# A nanobody against a cysteine-bearing helix of the RNase P protein

The most distinctive residue of this site is a cysteine, one of only two in the target, exposed on a helix among small, nonpolar and charged neighbors. The target is the ribonuclease P protein component from Bacillota, which helps an RNA enzyme trim precursor tRNAs. The binder is a nanobody, numbered sequentially along its chain, with three variable loops (CDR1 to CDR3) available for contact.

Target: MLAKRYRLTKRGSFAYVYKKGETARGKHFTLVFVRGKDAPRIGVSVGNKVGHAVVRNKLKRRIRAVIGSKIRAIKPCQAIVAAKKDAAGLTFAEVESEICSLIAKSNLAIDEKKD

Starting nanobody: QVQLQESGGGLVQPGGSLRLSCAASGSKFRVLLMGWYRQAPGKQRELVAAISSGGSTDYADSVKGRFTISRDNAKNTVYLQMNSLKPEDTAVYYCTAFIRRRGPFYWGQGTQVTVSS

Co-folded model of the target and the binder:
Amino acid sequence: MLAKRYRLTKRGSFAYVYKKGETARGKHFTLVFVRGKDAPRIGVSVGNKVGHAVVRNKLKRRIRAVIGSKIRAIKPCQAIVAAKKDAAGLTFAEVESEICSLIAKSNLAIDEKKD
Amino acid sequence: QVQLQESGGGLVQPGGSLRLSCAASGSKFRVLLMGWYRQAPGKQRELVAAISSGGSTDYADSVKGRFTISRDNAKNTVYLQMNSLKPEDTAVYYCTAFIRRRGPFYWGQGTQVTVSS
């Protein structure tokens, strides 16, 4: 579960991140992000192409669970995890692997040896 | 705690090859993702390659076709075969690992790769 203080929820914040953000692309997800100085705020975007509401909501919960498990290891940022069409077919472990890879690829992972 | 031990770095001529390895050890955990990053002097570190426990790979565009990542899940070890090395590949190469349970991303100490005549 991802605590509300770490969620990006306002439409203006989504628009800002999409307009100004850097992009890391993966096979089933895209991470769009703006580096910042405040605690990370992460939004989730799962469009209608992914499936019906039940499928989309299940995927959103899985994405938030992954982010929540790693939130203390994410650098300050505002970011959006955007799911691609085929993301609902992934196992939880595959969702976890791909999102963690995107966080690392974006240089948003806090390095344990530096902390 | 997870510890990462890298090996295989060194000095090599352009066009040469090196094989890096990295073993993860520590408390009981399931390693979800292992990979390699590199950092050249004065530059930000960048992803080189990553591999999931299920075998899915990701490569930086600059190394596709030249570098191959592989994994031995029984040993929690990742390998990076680096072929057709160029001077631009000169960097410190860091092993990384992500585990399933809550915690930080883990990084190794780094191993120097130098490609020079």

The cysteine is C100. Around it on the target lie the acidic E96 and E112, the basic K70, R72 and K105, and the small or greasy A73, I103, A104 and A109. Every structure and every ranking here is computed, not measured, so whether any design really binds is unknown. Each design is compared with the running best, which changes only when a design outranks it.

## The third loop, CDR3

The starting nanobody has no trustworthy placement on the target, so its residues cannot be assigned contacts. The first design combines F98Y + R101E, which adds a hydroxyl at one CDR3 position and reverses a charge at another. It ranks worse, and the running best stays. The placement remains uncertain, so contacts cannot explain the loss.

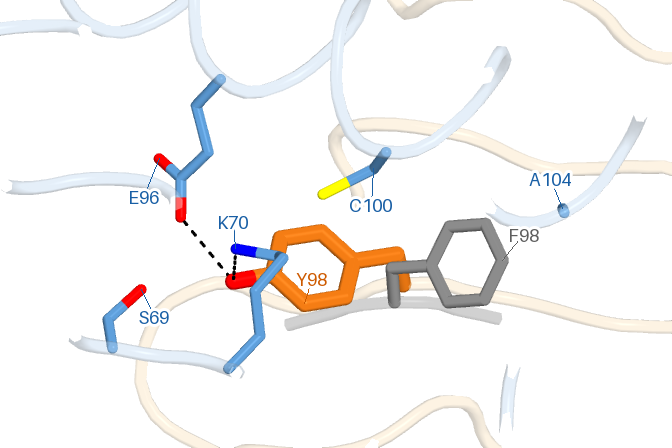
Close-up of F98Y, with the old side chain gray, the new one orange and target residues S69, K70, E96, C100 and A104 blue. Here and below, any dashes link polar atoms that lie close in one sampled model; the discussion ignores those that don't recur across predictions.

Next comes A50M + F98R + I99S, one mutation in CDR2 and two in CDR3, again with no reliable contacts beforehand. This design is disfavored by the calculation and is dropped. It too lacks a dependable pose, and the three changes cannot be separated.

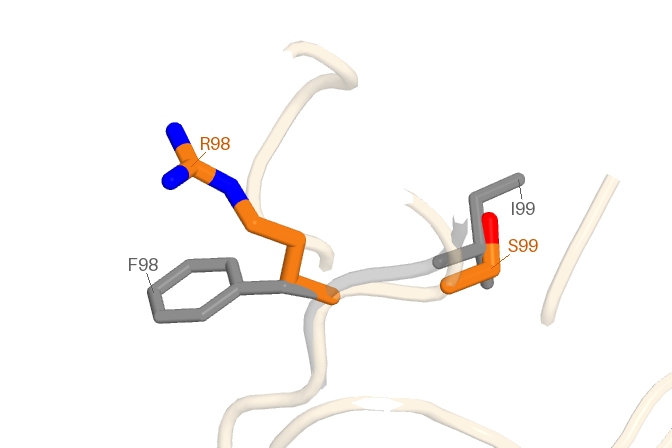
Close-up of F98R and I99S, with the old binder laid onto the new pose and no target residue near enough to draw.

Y106D is a single mutation near the end of CDR3, replacing a large aromatic ring with a small acid. The old ring has no assignable partner. The design ranks lower, and Y106 is kept. Losing the aromatic surface may matter, but no credible pose shows how.

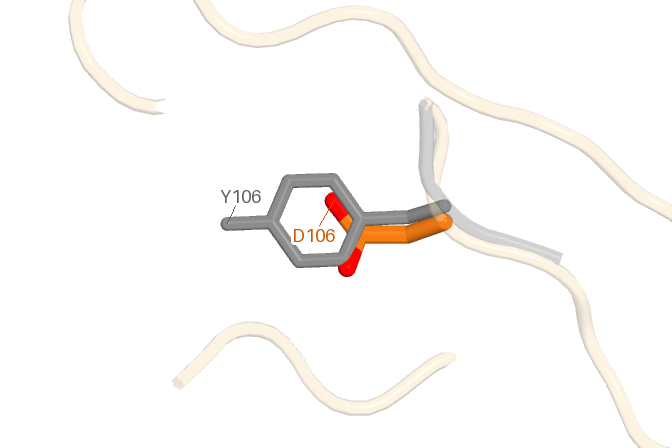
Close-up of Y106D, with the old binder laid onto the new pose and no target residue near enough to draw.

D58I + F98I + G103V puts branched, nonpolar side chains at one CDR2 and two CDR3 positions, none with a known partner. The result is a predicted loss, and the running best is unchanged. With the pose still unsettled, the cause stays open.

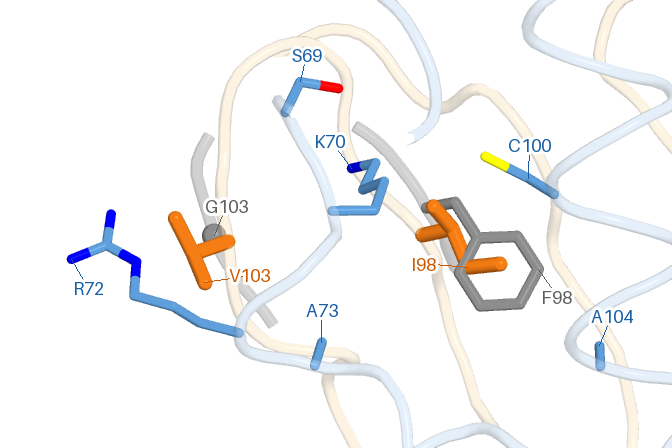
Close-up of F98I and G103V, with target residues S69, K70, R72, A73, C100 and A104.

R102L + P104Q + Y106R changes three more CDR3 positions whose contacts are unknown. This design ranks better and becomes the running best, now with a credible pose. Q104 rests against E112, R106 only grazes K113, and L102 has no lasting partner. These modest contacts do not explain the gain, which belongs to the three mutations together.

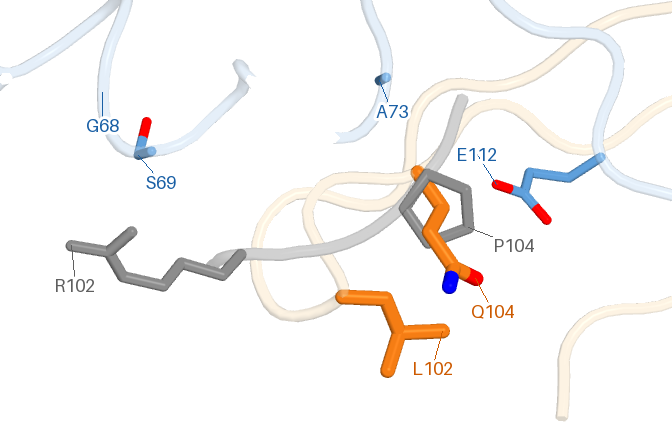
Close-up of P104Q and R102L, with target residues G68, S69, A73 and E112.

## The helix end at S101 and K105

With a pose in hand, contacts can be read. L32 in CDR1 lies against E96 and S97. D58 in CDR2 hydrogen-bonds to S101 and forms a salt bridge with K105. F105 in CDR3 sits among A73, I103, A104 and A109. The next design is L32Y + D58E + F105Y. It ranks far worse and is not carried forward, and the reliable pose disappears. A hydroxyl on F105 may suit such nonpolar surroundings poorly, though the other two mutations could be equally responsible.

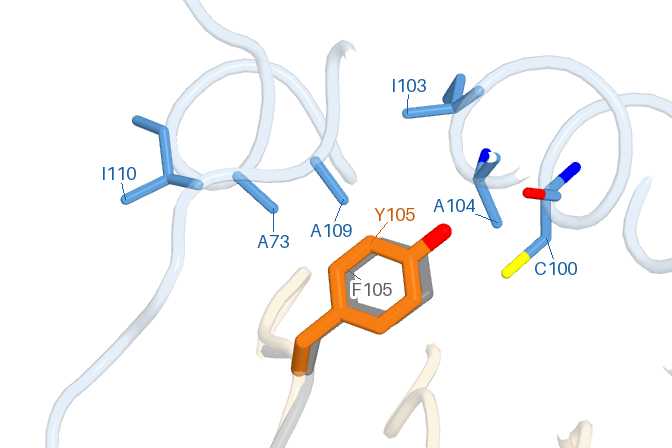
Close-up of F105Y, with the variant laid onto the earlier design's pose and target residues A73, C100, I103, A104, A109 and I110.

G54L + D58T + Q104L starts from a G54 without a lasting contact, the same D58 with its bonds to S101 and K105, and Q104 against E112. The design is superior by the score and becomes the running best. T58 keeps contact with K105 but gives up the salt bridge and hydrogen bond. L54 now covers A93 and E94, L104 moves onto R72, and R106 settles against E112. The added nonpolar contact may offset the lost polar bonds, but the shares cannot be divided.

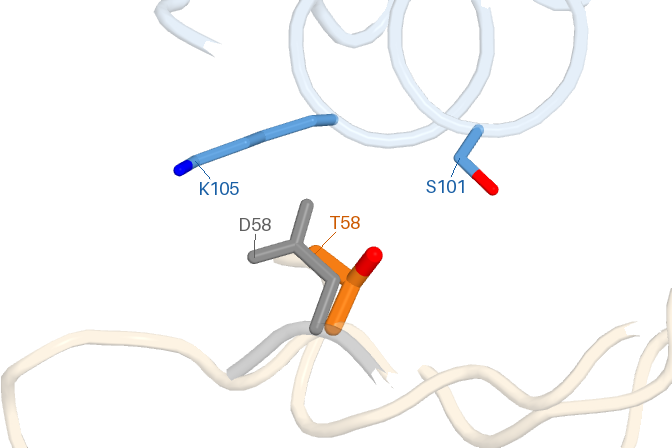
Close-up of D58T, with target residues S101 and K105.

R100G + G103L + F105Y returns to CDR3. R100 forms a salt bridge with E96, G103 only skims the stretch from S69 to A73, and F105 fills the pocket around A73, C100, A104 and A109. The design is disfavored by the calculation and set aside. G100 has only a backbone hydrogen bond to K70, L103 gains K70 and A73, and Y105 leaves the pocket for a glancing touch on E112. L104 and W107 also lose their contacts with R72 and E112. Loss of the charge pair with E96 is one plausible cost among several.

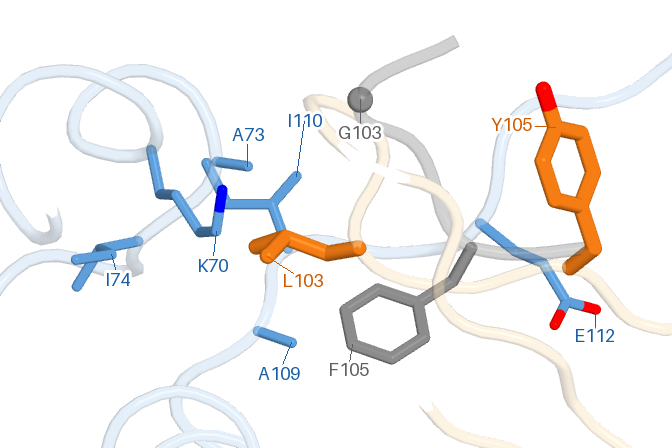
Close-up of F105Y and G103L, with the old binder laid onto the new pose and target residues K70, A73, I74, A109, I110 and E112.

## Around C100

L33F + L104R affects L33, a CDR1 residue against C100 and S101, and L104, which covers R72. This design ranks far worse, and both leucines stay. The pose can no longer be trusted. An arginine at 104 would bring positive charge toward R72, a likely but unproven problem, since L33F changes at the same time.

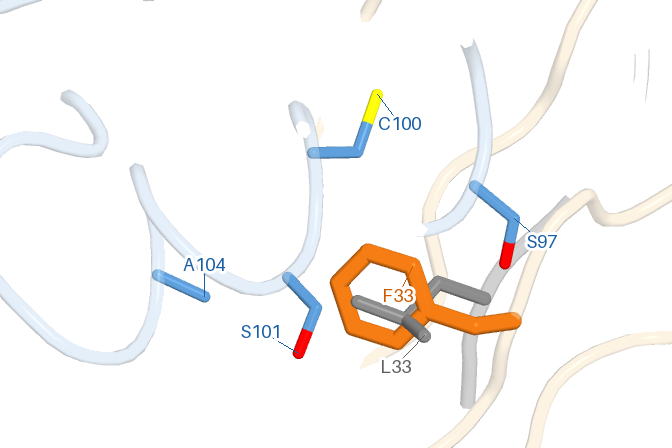
Close-up of L33F, with target residues S97, C100, S101 and A104.

F98S + F105S + R106F removes two CDR3 aromatics and adds another. F98 lies on K70 and C100, F105 occupies the pocket near A73, and R106 rests on E112. The outcome is a large predicted loss, and the running best holds. No dependable pose remains. Serine is too small and polar to replace the nonpolar surface of either phenylalanine, which probably contributes.

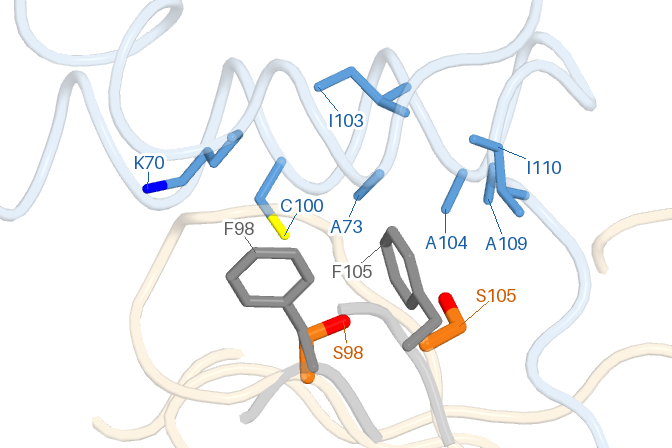
Close-up of F105S and F98S, with the variant laid onto the earlier design's pose and target residues K70, A73, C100, I103, A104, A109 and I110.

S56L + F98Y pairs a CDR2 serine that has no lasting contact with the phenylalanine over K70 and C100. The design ranks far better and becomes the running best. L56 reaches S97 and E98, while Y98 keeps its place on K70 and C100 and adds a hydrogen bond to the backbone of S69. Tyrosine offers both a ring and a polar group here, but S56L may share the credit.

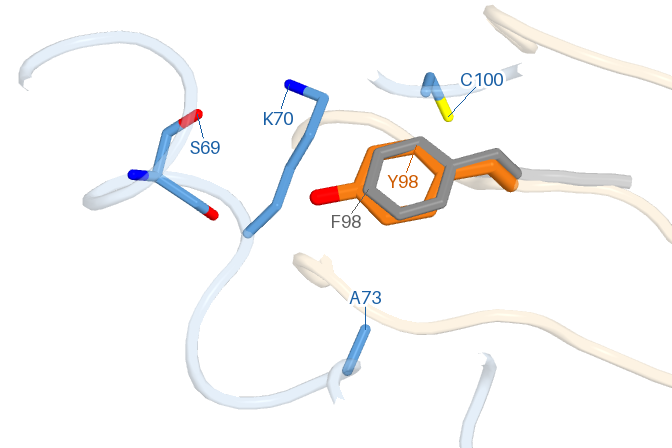
Close-up of F98Y, with target residues S69, K70, A73 and C100.

## S97 and the second loop

S52T is a single, small mutation in CDR2, where S52 only brushes S97. It brings a further predicted gain and is carried forward. T52 hydrogen-bonds to S97 and sits firmly against it. L33 gains A104 and L54 gains S97, while L56 loses S97 and F105 loses A104. Threonine's extra methyl group, beside a retained hydroxyl, plausibly improves the fit.

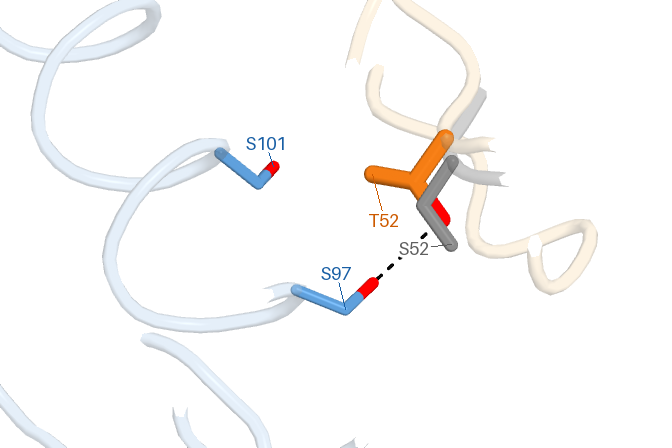
Close-up of S52T, with target residues S97 and S101.

T58H + Y98M + R106K alters a threonine against K105, the tyrosine bonded to S69 and lying on K70 and C100, and an arginine now in a salt bridge with E112. The design is far inferior by the score, so the running best remains. H58 keeps K105 and M98 keeps K70 and C100, but the S69 bond is gone and K106 hardly meets E112. The binder's R45 also comes near the like-charged K75. Lost polar contacts may explain part of the drop.

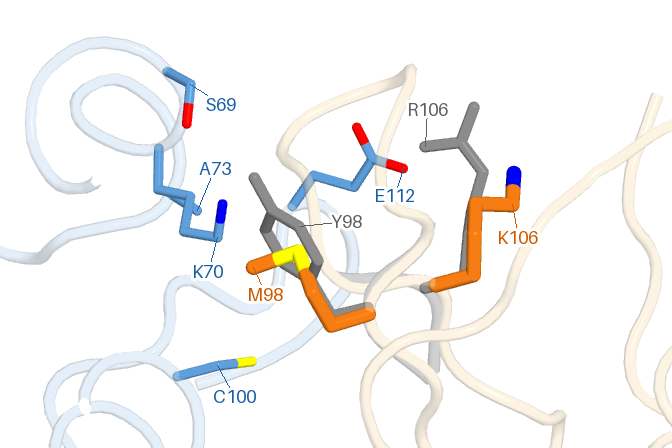
Close-up of Y98M and R106K, with target residues S69, K70, A73, C100 and E112.

T52L tests position 52 alone, replacing the threonine that bonds to S97. It ranks far worse, T52 stays, and the pose loses its reliability. Leucine has no side-chain hydroxyl to hydrogen-bond with S97, the likeliest reason.

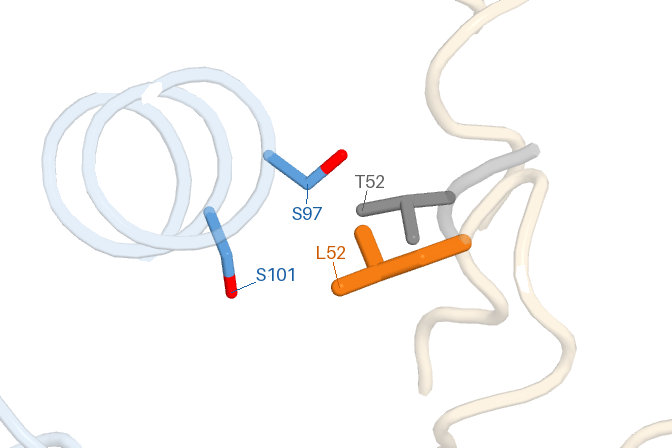
Close-up of T52L, with target residues S97 and S101.

## The edges at E112 and E96, and the A73 pocket

S53D + R101S + R106Y combines two residues without lasting contacts and the arginine paired with E112. The calculation places this design level with the running best, which is kept. D53 and S101 still touch nothing steadily, and Y106 loses E112. The salt bridge may therefore add little, unless the other mutations compensate.

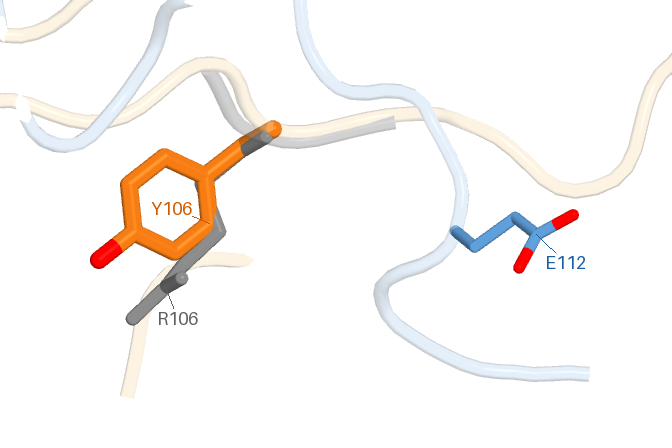
Close-up of R106Y, with target residue E112.

L32F enlarges a CDR1 leucine that lies on E96 and C100. The design ranks lower, and L32 is retained. F32 keeps both contacts and adds S97, but Y98 loses its bond to S69 and L33 its contact with A104. The larger ring may disturb its neighbors.

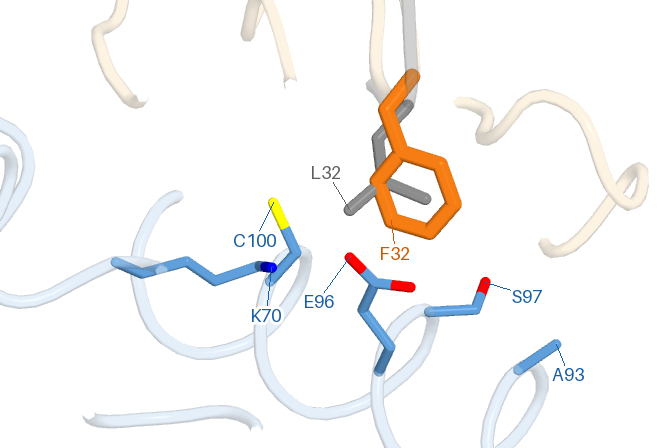
Close-up of L32F, with target residues K70, A93, E96, S97 and C100.

T58N + Y98L + F105W changes the threonine on K105, the tyrosine bonded to S69, and the phenylalanine against A73, I103 and A109. It is a predicted loss, and none of the three is adopted. N58 gains a hydrogen bond to S101, and W105 gains one to the backbone of A73 but leaves I103. L98 keeps only C100. The missing tyrosine contacts with S69 and K70 may outweigh these gains.

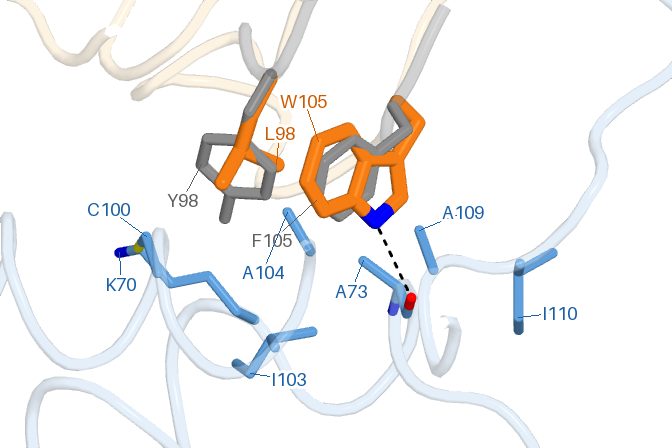
Close-up of F105W and Y98L, with target residues K70, A73, C100, I103, A104, A109 and I110.

The overall best is therefore the design completed by S52T, ranked far above the starting nanobody.

Final nanobody: QVQLQESGGGLVQPGGSLRLSCAASGSKFRVLLMGWYRQAPGKQRELVAAITSLGLTTYADSVKGRFTISRDNAKNTVYLQMNSLKPEDTAVYYCTAYIRRLGLFRWGQGTQVTVSS

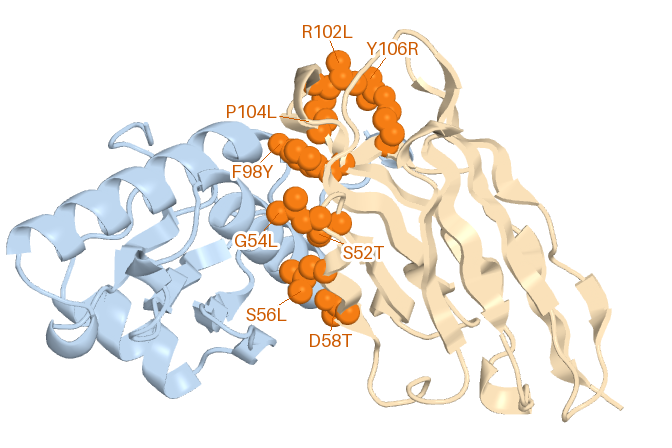
The whole final complex, with the target pale blue, the binder pale orange and the side chains that differ from the start as orange spheres.

## What this target wants from a binder

The clearest lesson is at binder position 52, where both mutations were made alone: the predictions favor threonine, small and able to hydrogen-bond with S97, and disfavor leucine.

At 98, they favor an aromatic ring with a hydroxyl, which can cover K70 and C100 and reach the S69 backbone. Arginine, serine, isoleucine, leucine and methionine all appear in lower-ranked designs. Yet F98Y also appears in one, before the pose was settled, and always with a partner mutation, so its benefit depends on context or company.

At 105, phenylalanine suits the pocket around A73, I103 and A109; designs with tyrosine, serine or tryptophan there all rank lower, though never from that change alone. Leucine is favored at 32, where phenylalanine alone ranks worse, and probably at 33. Leucines at 54, 56 and 104 arrive in improved designs, covering A93, E98 and R72, but their separate worth is untested.

For charge, keeping R100 opposite E96 is reasonable, while an arginine at 104, facing R72, is best avoided. R106 can pair with E112, but tyrosine there ranks about equally in a combined design, so that bridge looks optional. At 58, threonine against K105 is the best choice seen, again only in combination.

Overall, the predictions favor a snug nonpolar center around C100 and A73, a few well-placed hydrogen bonds, and opposite charges at the rim. They disfavor bulk or polarity forced into positions that already fit.